The binder covers a patch of beta strands, loops and the edge of a helix on its target, the molybdopterin synthase sulfur carrier subunit from Gammaproteobacteria. All structures and binding effects here are computed rather than measured, so they may be mistaken.

Target sequence: MITVLFFASLKETIGQGSMSVTLTDVKLSKLVEHIVSDQPSWREALTAENIVVSVNQEIVREDILISTGDEVAFLPPVTGG

Starting minibinder, 91 residues: SLLAAIKEILRDAYEILRDQAKQAGIDVEEVKDIYDREVKKFFKANGLNEAGGSSFDDDDDSERISYDLAELAVKLLQLLKELKEKKKKKQ

Structure prediction before any mutation:
């Protein structure tokens, strides 16, 4: 089970601060597409430019592999714009 | 503003920590102490005052602060995870 966390304006837009996803061995981009396929209205929030993503307490800048037991957090940028 | 955006993210981070601590039976005041200490370190490291004494209107500064804030949030979640692991071992 993959744990997904949403912060700040993402939490408000999505309406919840966390969710669980039953997937393993998927790229981060595929995890996002899976979430959006279940909740299409979240696409713009989760694919926004300059969103910060962390996996297992490490900020990632590449499309890494996510496995069951991983924790993925989405944080919006603080640029205000 | 940049400070307002920072405070909003920090508030949400605390609420996540508090809720997860309650679910795990961890003392919320201990979590709040850790949160307050780490937030104070973050403000000092980035030249910010809690009263908003610094001004950052440069996009480059905002991007750097966004990454430092994300690292803080992740560090807080890691510290809570460690507290949860200690509690499991005691049970």
């Amino acid at each position: 089970m993959i744990t997904v966390l949403f912060f700040a304006s993402l939490k408000e837009t999505i309406g919840q601060g966390s969710m669980s996803v039953t997937l393993t061995d998927v790229k981060l981009s595929k995890l996002v597409e899976h979430i959006v396929s279940d909740q299409p209205s979240w696409r713009e929030a989760l694919t926004a430019e300059n969103i910060v993503v962390s996996v297992n307490q490490e900020i990632v800048r590449e499309d890494i592999l996510i496995s069951t037991g991983d924790e993925v957090a989405f944080l919006p940028p603080v640029t205000g714009g | 503003s940049l400070l307002a955006a920072i405070k909003e993210i920090l508030r949400d981070a605390y609420e996540i920590l508090r809720d997860q601590a309650k679910q795990a039976g961890i003392d919320v005041e201990e979590v709040k102490d850790i949160y307050d200490r780490e937030v104070k370190k973050f403000f000092k490291a980035n030249g910010l005052n809690e009263a908003g004494g610094s001004s950052f209107d440069d996009d480059d500064d905002s991007e750097r602060i966004s990454y430092d804030l994300a690292e803080l949030a992740v560090k807080l979640l890691q510290l809570l995870k460690e507290l949860k692991e200690k509690k499991k071992k005691k049970q």

Each variant is made from the baseline, the best design so far, and compared with it. All changes are in the binder.

The first variant changes isoleucine 6 to methionine, aspartate 12 to glutamine and isoleucine 16 to tryptophan, all in helix 1. The starting design has no reliable placement on the target, so its contacts are unknown. Does predicted binding get worse or better?

Result: Worse, most likely. The variant cannot be placed reliably either, so no contact explains the loss.

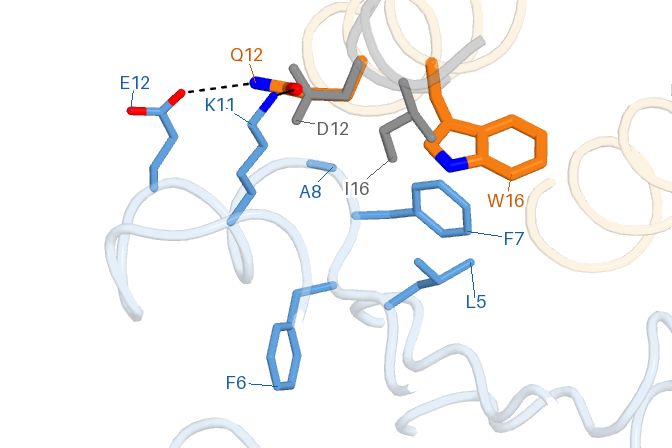
Aspartate 12 to glutamine and isoleucine 16 to tryptophan near target Phe7, Ala8 and Lys11, with old side chains gray, new ones orange and target residues blue. Dashes in these pictures mark polar contacts in a single prediction; the description keeps to bonds found in a majority of the models.

Aspartate 12 to asparagine removes a charge from helix 1, alongside alanine 70 to valine and lysine 81 to glutamate in helix 3. Which word fits the modelled binding: stronger or weaker?

Result: Weaker, by prediction. The binder's position remains uncertain, and the changes are dropped.

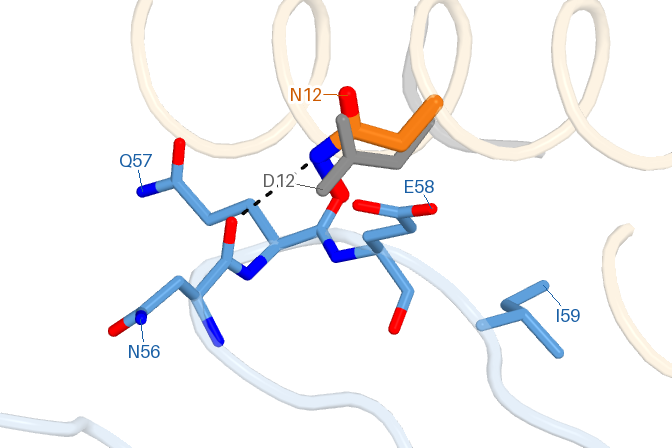
Aspartate 12 to asparagine near target Asn56, Gln57, Glu58 and Ile59, with the old binder laid onto the new pose.

Serine 62 to alanine removes a hydroxyl from helix 3, and leucine 69 to phenylalanine adds an aromatic ring. Does this variant represent an improvement?

Result: No, a predicted regression. Without a trustworthy interface, the cause is unclear.

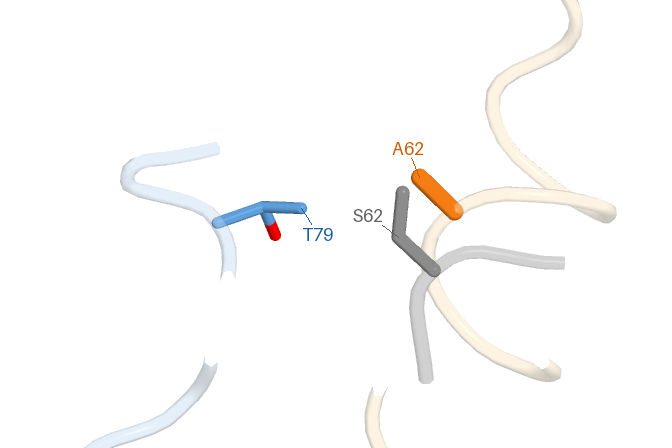
Serine 62 to alanine, shown with target Thr79.

Alanine 70 to glycine and glutamate 71 to alanine trim neighbouring side chains in helix 3. Might this variant be expected to bind more poorly?

Result: Yes, poorer binding is expected. Glycine can loosen a helix, but its effect is not isolated here, and no contacts can be assigned.

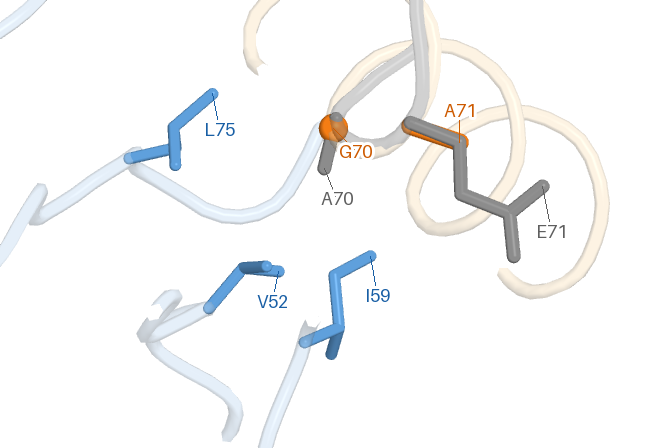
Alanine 70 to glycine and glutamate 71 to alanine, with target Val52, Ile59 and Leu75.

What's the verdict on alanine 13 to glycine in helix 1, paired with glutamate 71 to phenylalanine in helix 3?

Result: Unfavourable, with weaker predicted binding. No dependable arrangement of the two proteins emerges to show why.

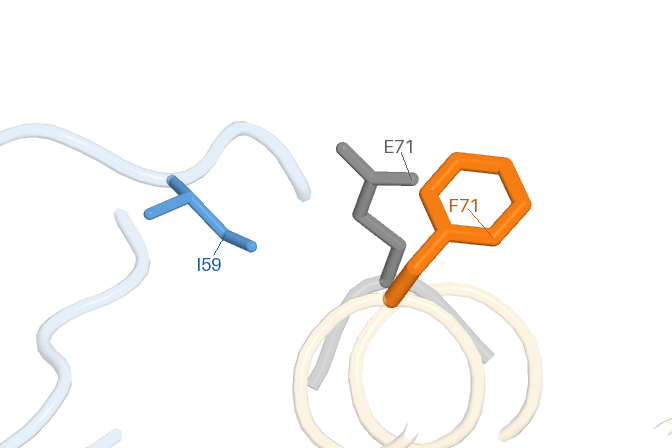
Glutamate 71 to phenylalanine, shown with target Ile59.

Three nonpolar side chains turn polar or charged: isoleucine 16 to aspartate in helix 1, and alanine 70 to glutamine and leucine 77 to threonine in helix 3. Is binding predicted to get worse or better?

Result: Worse, most likely. Losing hydrophobic surface may hurt folding or association, though the interface is too uncertain to tell.

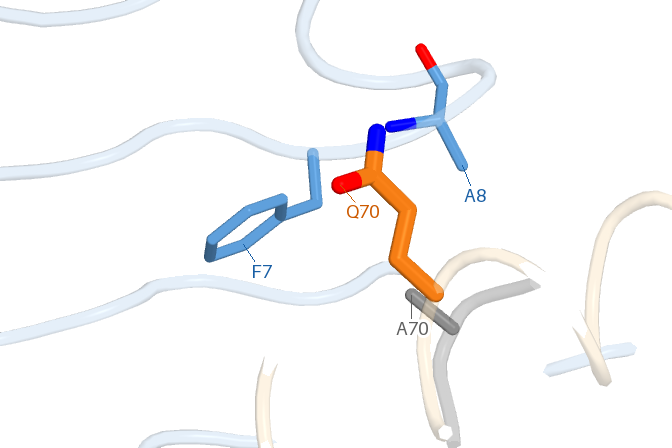
Alanine 70 to glutamine near target Phe7 and Ala8, with the old binder laid onto the new pose.

Helix 3 takes tyrosine 67 to asparagine and leucine 77 to isoleucine. Pick the word for this variant's binding: stronger or weaker?

Result: Weaker, as computed. An aromatic ring is lost and a side-chain branch moves nearer the backbone, but neither can be tied to a contact.

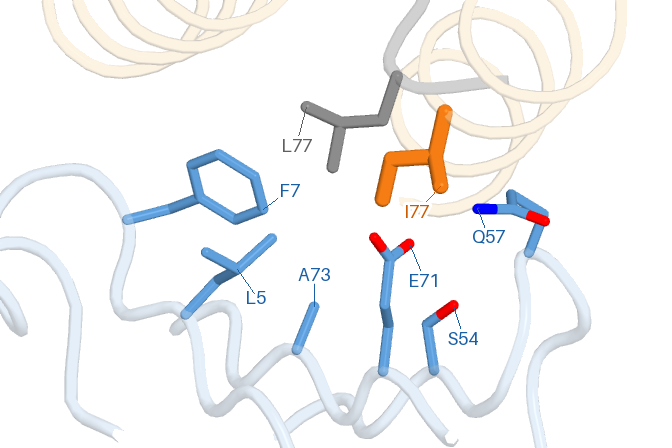
Leucine 77 to isoleucine, with target Leu5, Phe7, Gln57 and Glu71.

Aspartate 12 to asparagine in helix 1 now accompanies leucine 77 to phenylalanine and lysine 81 to arginine in helix 3. Is this an improvement?

Result: No, a regression is predicted. The placement is unresolved, and although both Asn12 variants lose ground, each carries other changes that could be responsible.

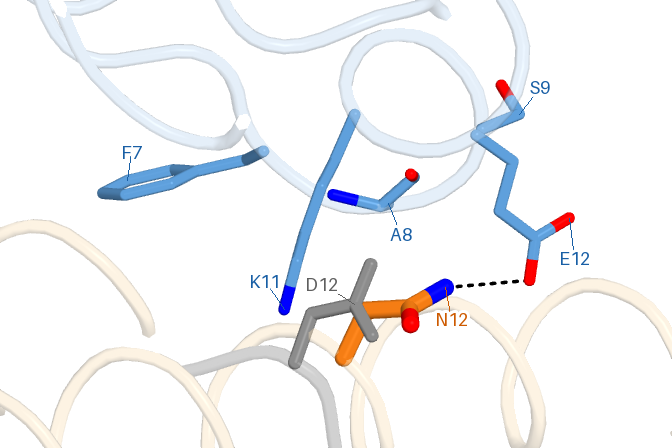
Aspartate 12 to asparagine, with target Phe7, Ala8 and Lys11.

Leucine 69 to lysine adds a positive charge to helix 3, while lysine 81 to glutamine removes one. Might this variant bind more poorly?

Result: Yes, it is expected to. The model offers no credible contacts to account for the decline.

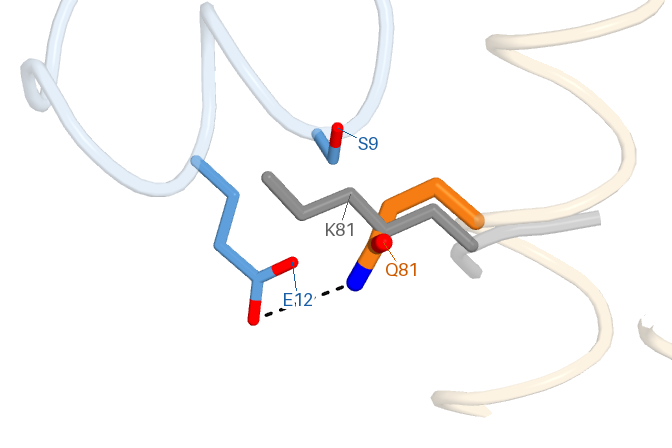
Lysine 81 to glutamine near target Ser9 and Glu12, with the old binder laid onto the new pose.

What's the verdict on tyrosine 67 to asparagine with glutamine 78 to aspartate, both in helix 3?

Result: Unfavourable: modelled binding weakens, again without a clear interface to interpret. The starting design is still the baseline.

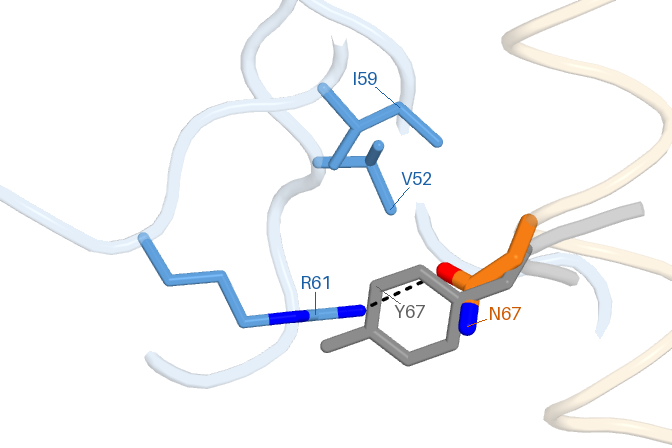
Tyrosine 67 to asparagine, with target Val52, Ile59 and Arg61.

Helix 3 takes serine 66 to threonine, leucine 77 to methionine and glutamine 78 to arginine. Can you tell whether predicted binding gets worse or better?

Result: Better, most likely, and the binder now has a well-defined position. Its Thr66 rests against target Pro77 and hydrogen-bonds to the backbone of target Val78. Binder Met77 meets target Phe7, and binder Arg78 lies against target Gln57. Threonine plausibly suits this loop because it offers a hydroxyl to the backbone and a methyl group for packing, but no single change can take the credit. All three enter the baseline.

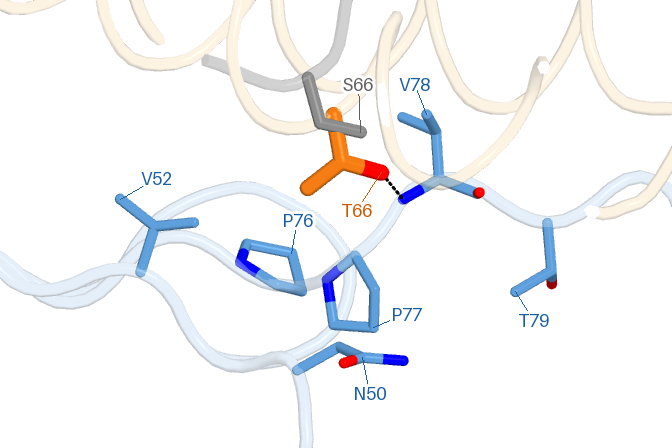
Serine 66 to threonine, with target Pro76, Pro77 and Val78.

In helix 1, binder Asp12 sits against target Phe7 and Ala8 and hydrogen-bonds to the latter's backbone. With aspartate 12 to isoleucine, is binding stronger or weaker?

Result: Weaker in the prediction, and the binder's placement becomes uncertain again. An isoleucine side chain cannot form that hydrogen bond, which suggests that the polar contact helps anchor helix 1. Asp12 stays.

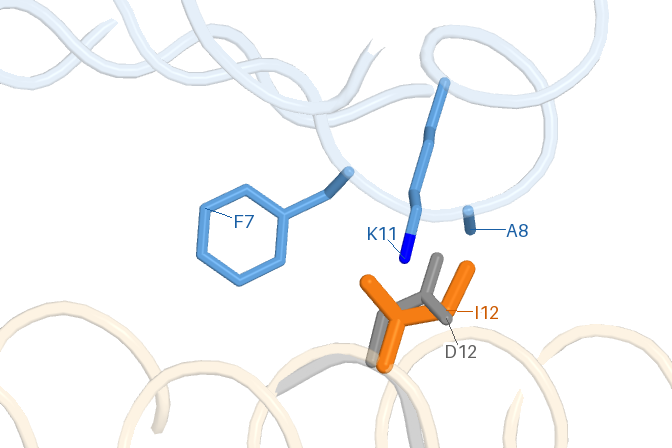
Aspartate 12 to isoleucine near target Phe7, Ala8 and Lys11, with the variant laid onto the earlier design's pose.

Binder Glu8, in helix 1, touches target Ala8 and lies near the like charge of target Glu12. Binder Lys81, in helix 3, only grazes target Gln57. Does glutamate 8 to aspartate with lysine 81 to proline represent an improvement?

Result: No; predicted binding is about the same. Binder Asp8 just brushes target Ala8, and Pro81 makes no lasting contact with the target. Proline usually disrupts helices, but may be tolerated this far toward the interface's edge. Opposing effects could also cancel. Neither change is kept.

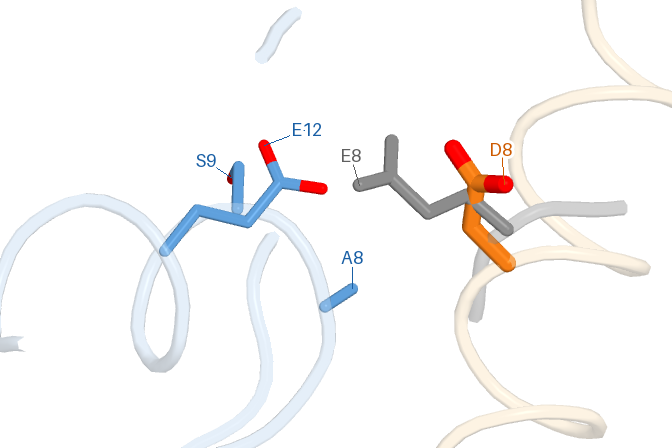
Glutamate 8 to aspartate, with target Ala8, Ser9 and Glu12.

Binder Gln20, in helix 1, scarcely reaches Glu71 on a target strand. Might the glutamine 20 to arginine variant be expected to bind more poorly?

Result: No; it is predicted to bind far better. Arg20 forms a salt bridge with target Glu71. This change stands alone, so the gain belongs to it, probably because the longer, positively charged side chain can reach and pair with the carboxylate. Arg20 joins the baseline.

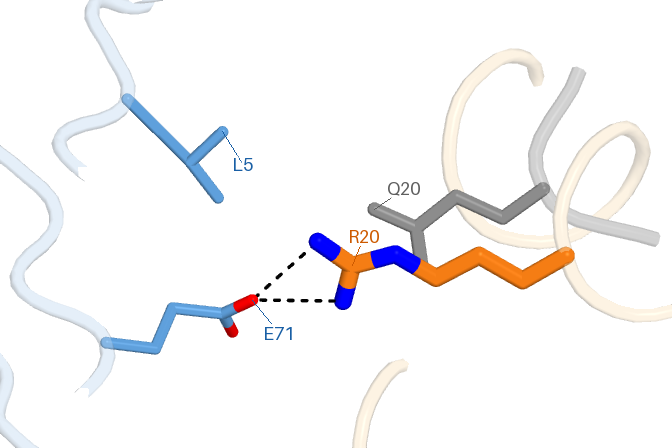
Glutamine 20 to arginine, with target Leu5 and Glu71.

Binder Leu2, in helix 1, lies against target Val78 and Thr79, while binder Met77, in helix 3, contacts target Phe7. What's the verdict on leucine 2 to methionine with methionine 77 to leucine?

Result: Favourable: computed binding improves. Met2 keeps the contact with target Val78 but loses Thr79, and the restored Leu77 only skims target Leu5, Phe7, Gln57 and Glu71. These contacts do not readily explain the gain, though Met77 appears dispensable. Both changes are carried forward.

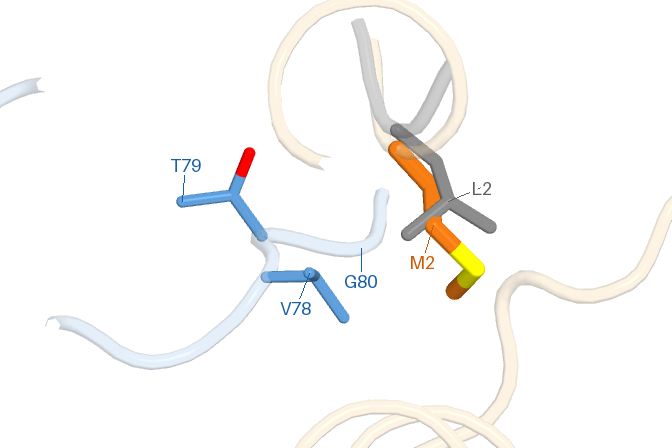
Leucine 2 to methionine, with target Val78, Thr79 and Gly80.

Binder Glu8, in helix 1, still touches target Ala8 close to target Glu12, and binder Ala73, in helix 3, makes only glancing contact with target Leu75. With glutamate 8 to alanine and alanine 73 to valine, does predicted binding get worse or better?

Result: Better, most likely. Binder Ala8 keeps the contact with target Ala8, while Val73 nestles against target Phe7 and Leu75. Removing the negative charge may relieve a repulsion that the earlier aspartate could have retained, and valine may fill the hydrophobic space more fully. Their contributions cannot be separated, and both are kept.

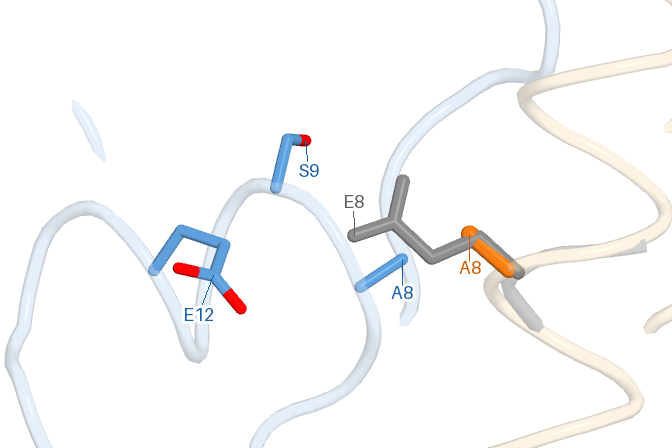
Glutamate 8 to alanine, with target Ala8, Ser9 and Glu12.

This variant is the best design overall, with a confidently modelled interface and far better predicted binding than the start. It differs from the starting binder at Met2, Ala8, Arg20, Thr66, Val73 and Arg78.

Final sequence: SMLAAIKAILRDAYEILRDRAKQAGIDVEEVKDIYDREVKKFFKANGLNEAGGSSFDDDDDSERITYDLAELVVKLLRLLKELKEKKKKKQ

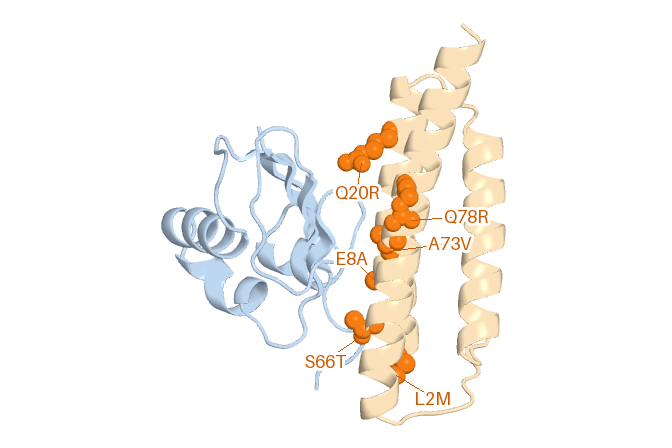
The whole final complex, with the target pale blue, the binder pale orange and side chains that differ from the start as orange spheres.

The predictions favour a binder that lays nonpolar side chains from helices 1 and 3 over the target's hydrophobic surface. Binder Met2, Ala5, Ile6 and Ile65 gather around target Val78, and binder Ile9 meets target Pro76. Binder Ile16 and Val73 cover target Phe7, with Val73 also reaching target Leu75. Binder Tyr67 and Ala70 lie over target Val52 and Ile59. Most of these roles are read from the final model and are not tested singly.

Around that surface, the predictions favour matched polar partners. The clearest cases are a long, positive side chain at binder position 20 for target Glu71, and aspartate at position 12, which bonds to the backbone of target Ala8 and, like binder Glu15, forms a salt bridge with target Lys11. Binder Thr66 and Arg78 add hydrogen bonds to the target backbone at Val78 and Gln57, respectively, and binder Tyr67 adds one to target Arg61.

The predictions argue against trading binder Asp12 for a hydrophobic residue. More tentatively, because the evidence comes from combined changes, they favour a small, uncharged residue over an acidic one at position 8, near target Glu12, and discourage replacing Ile16, Tyr67 or Ala70.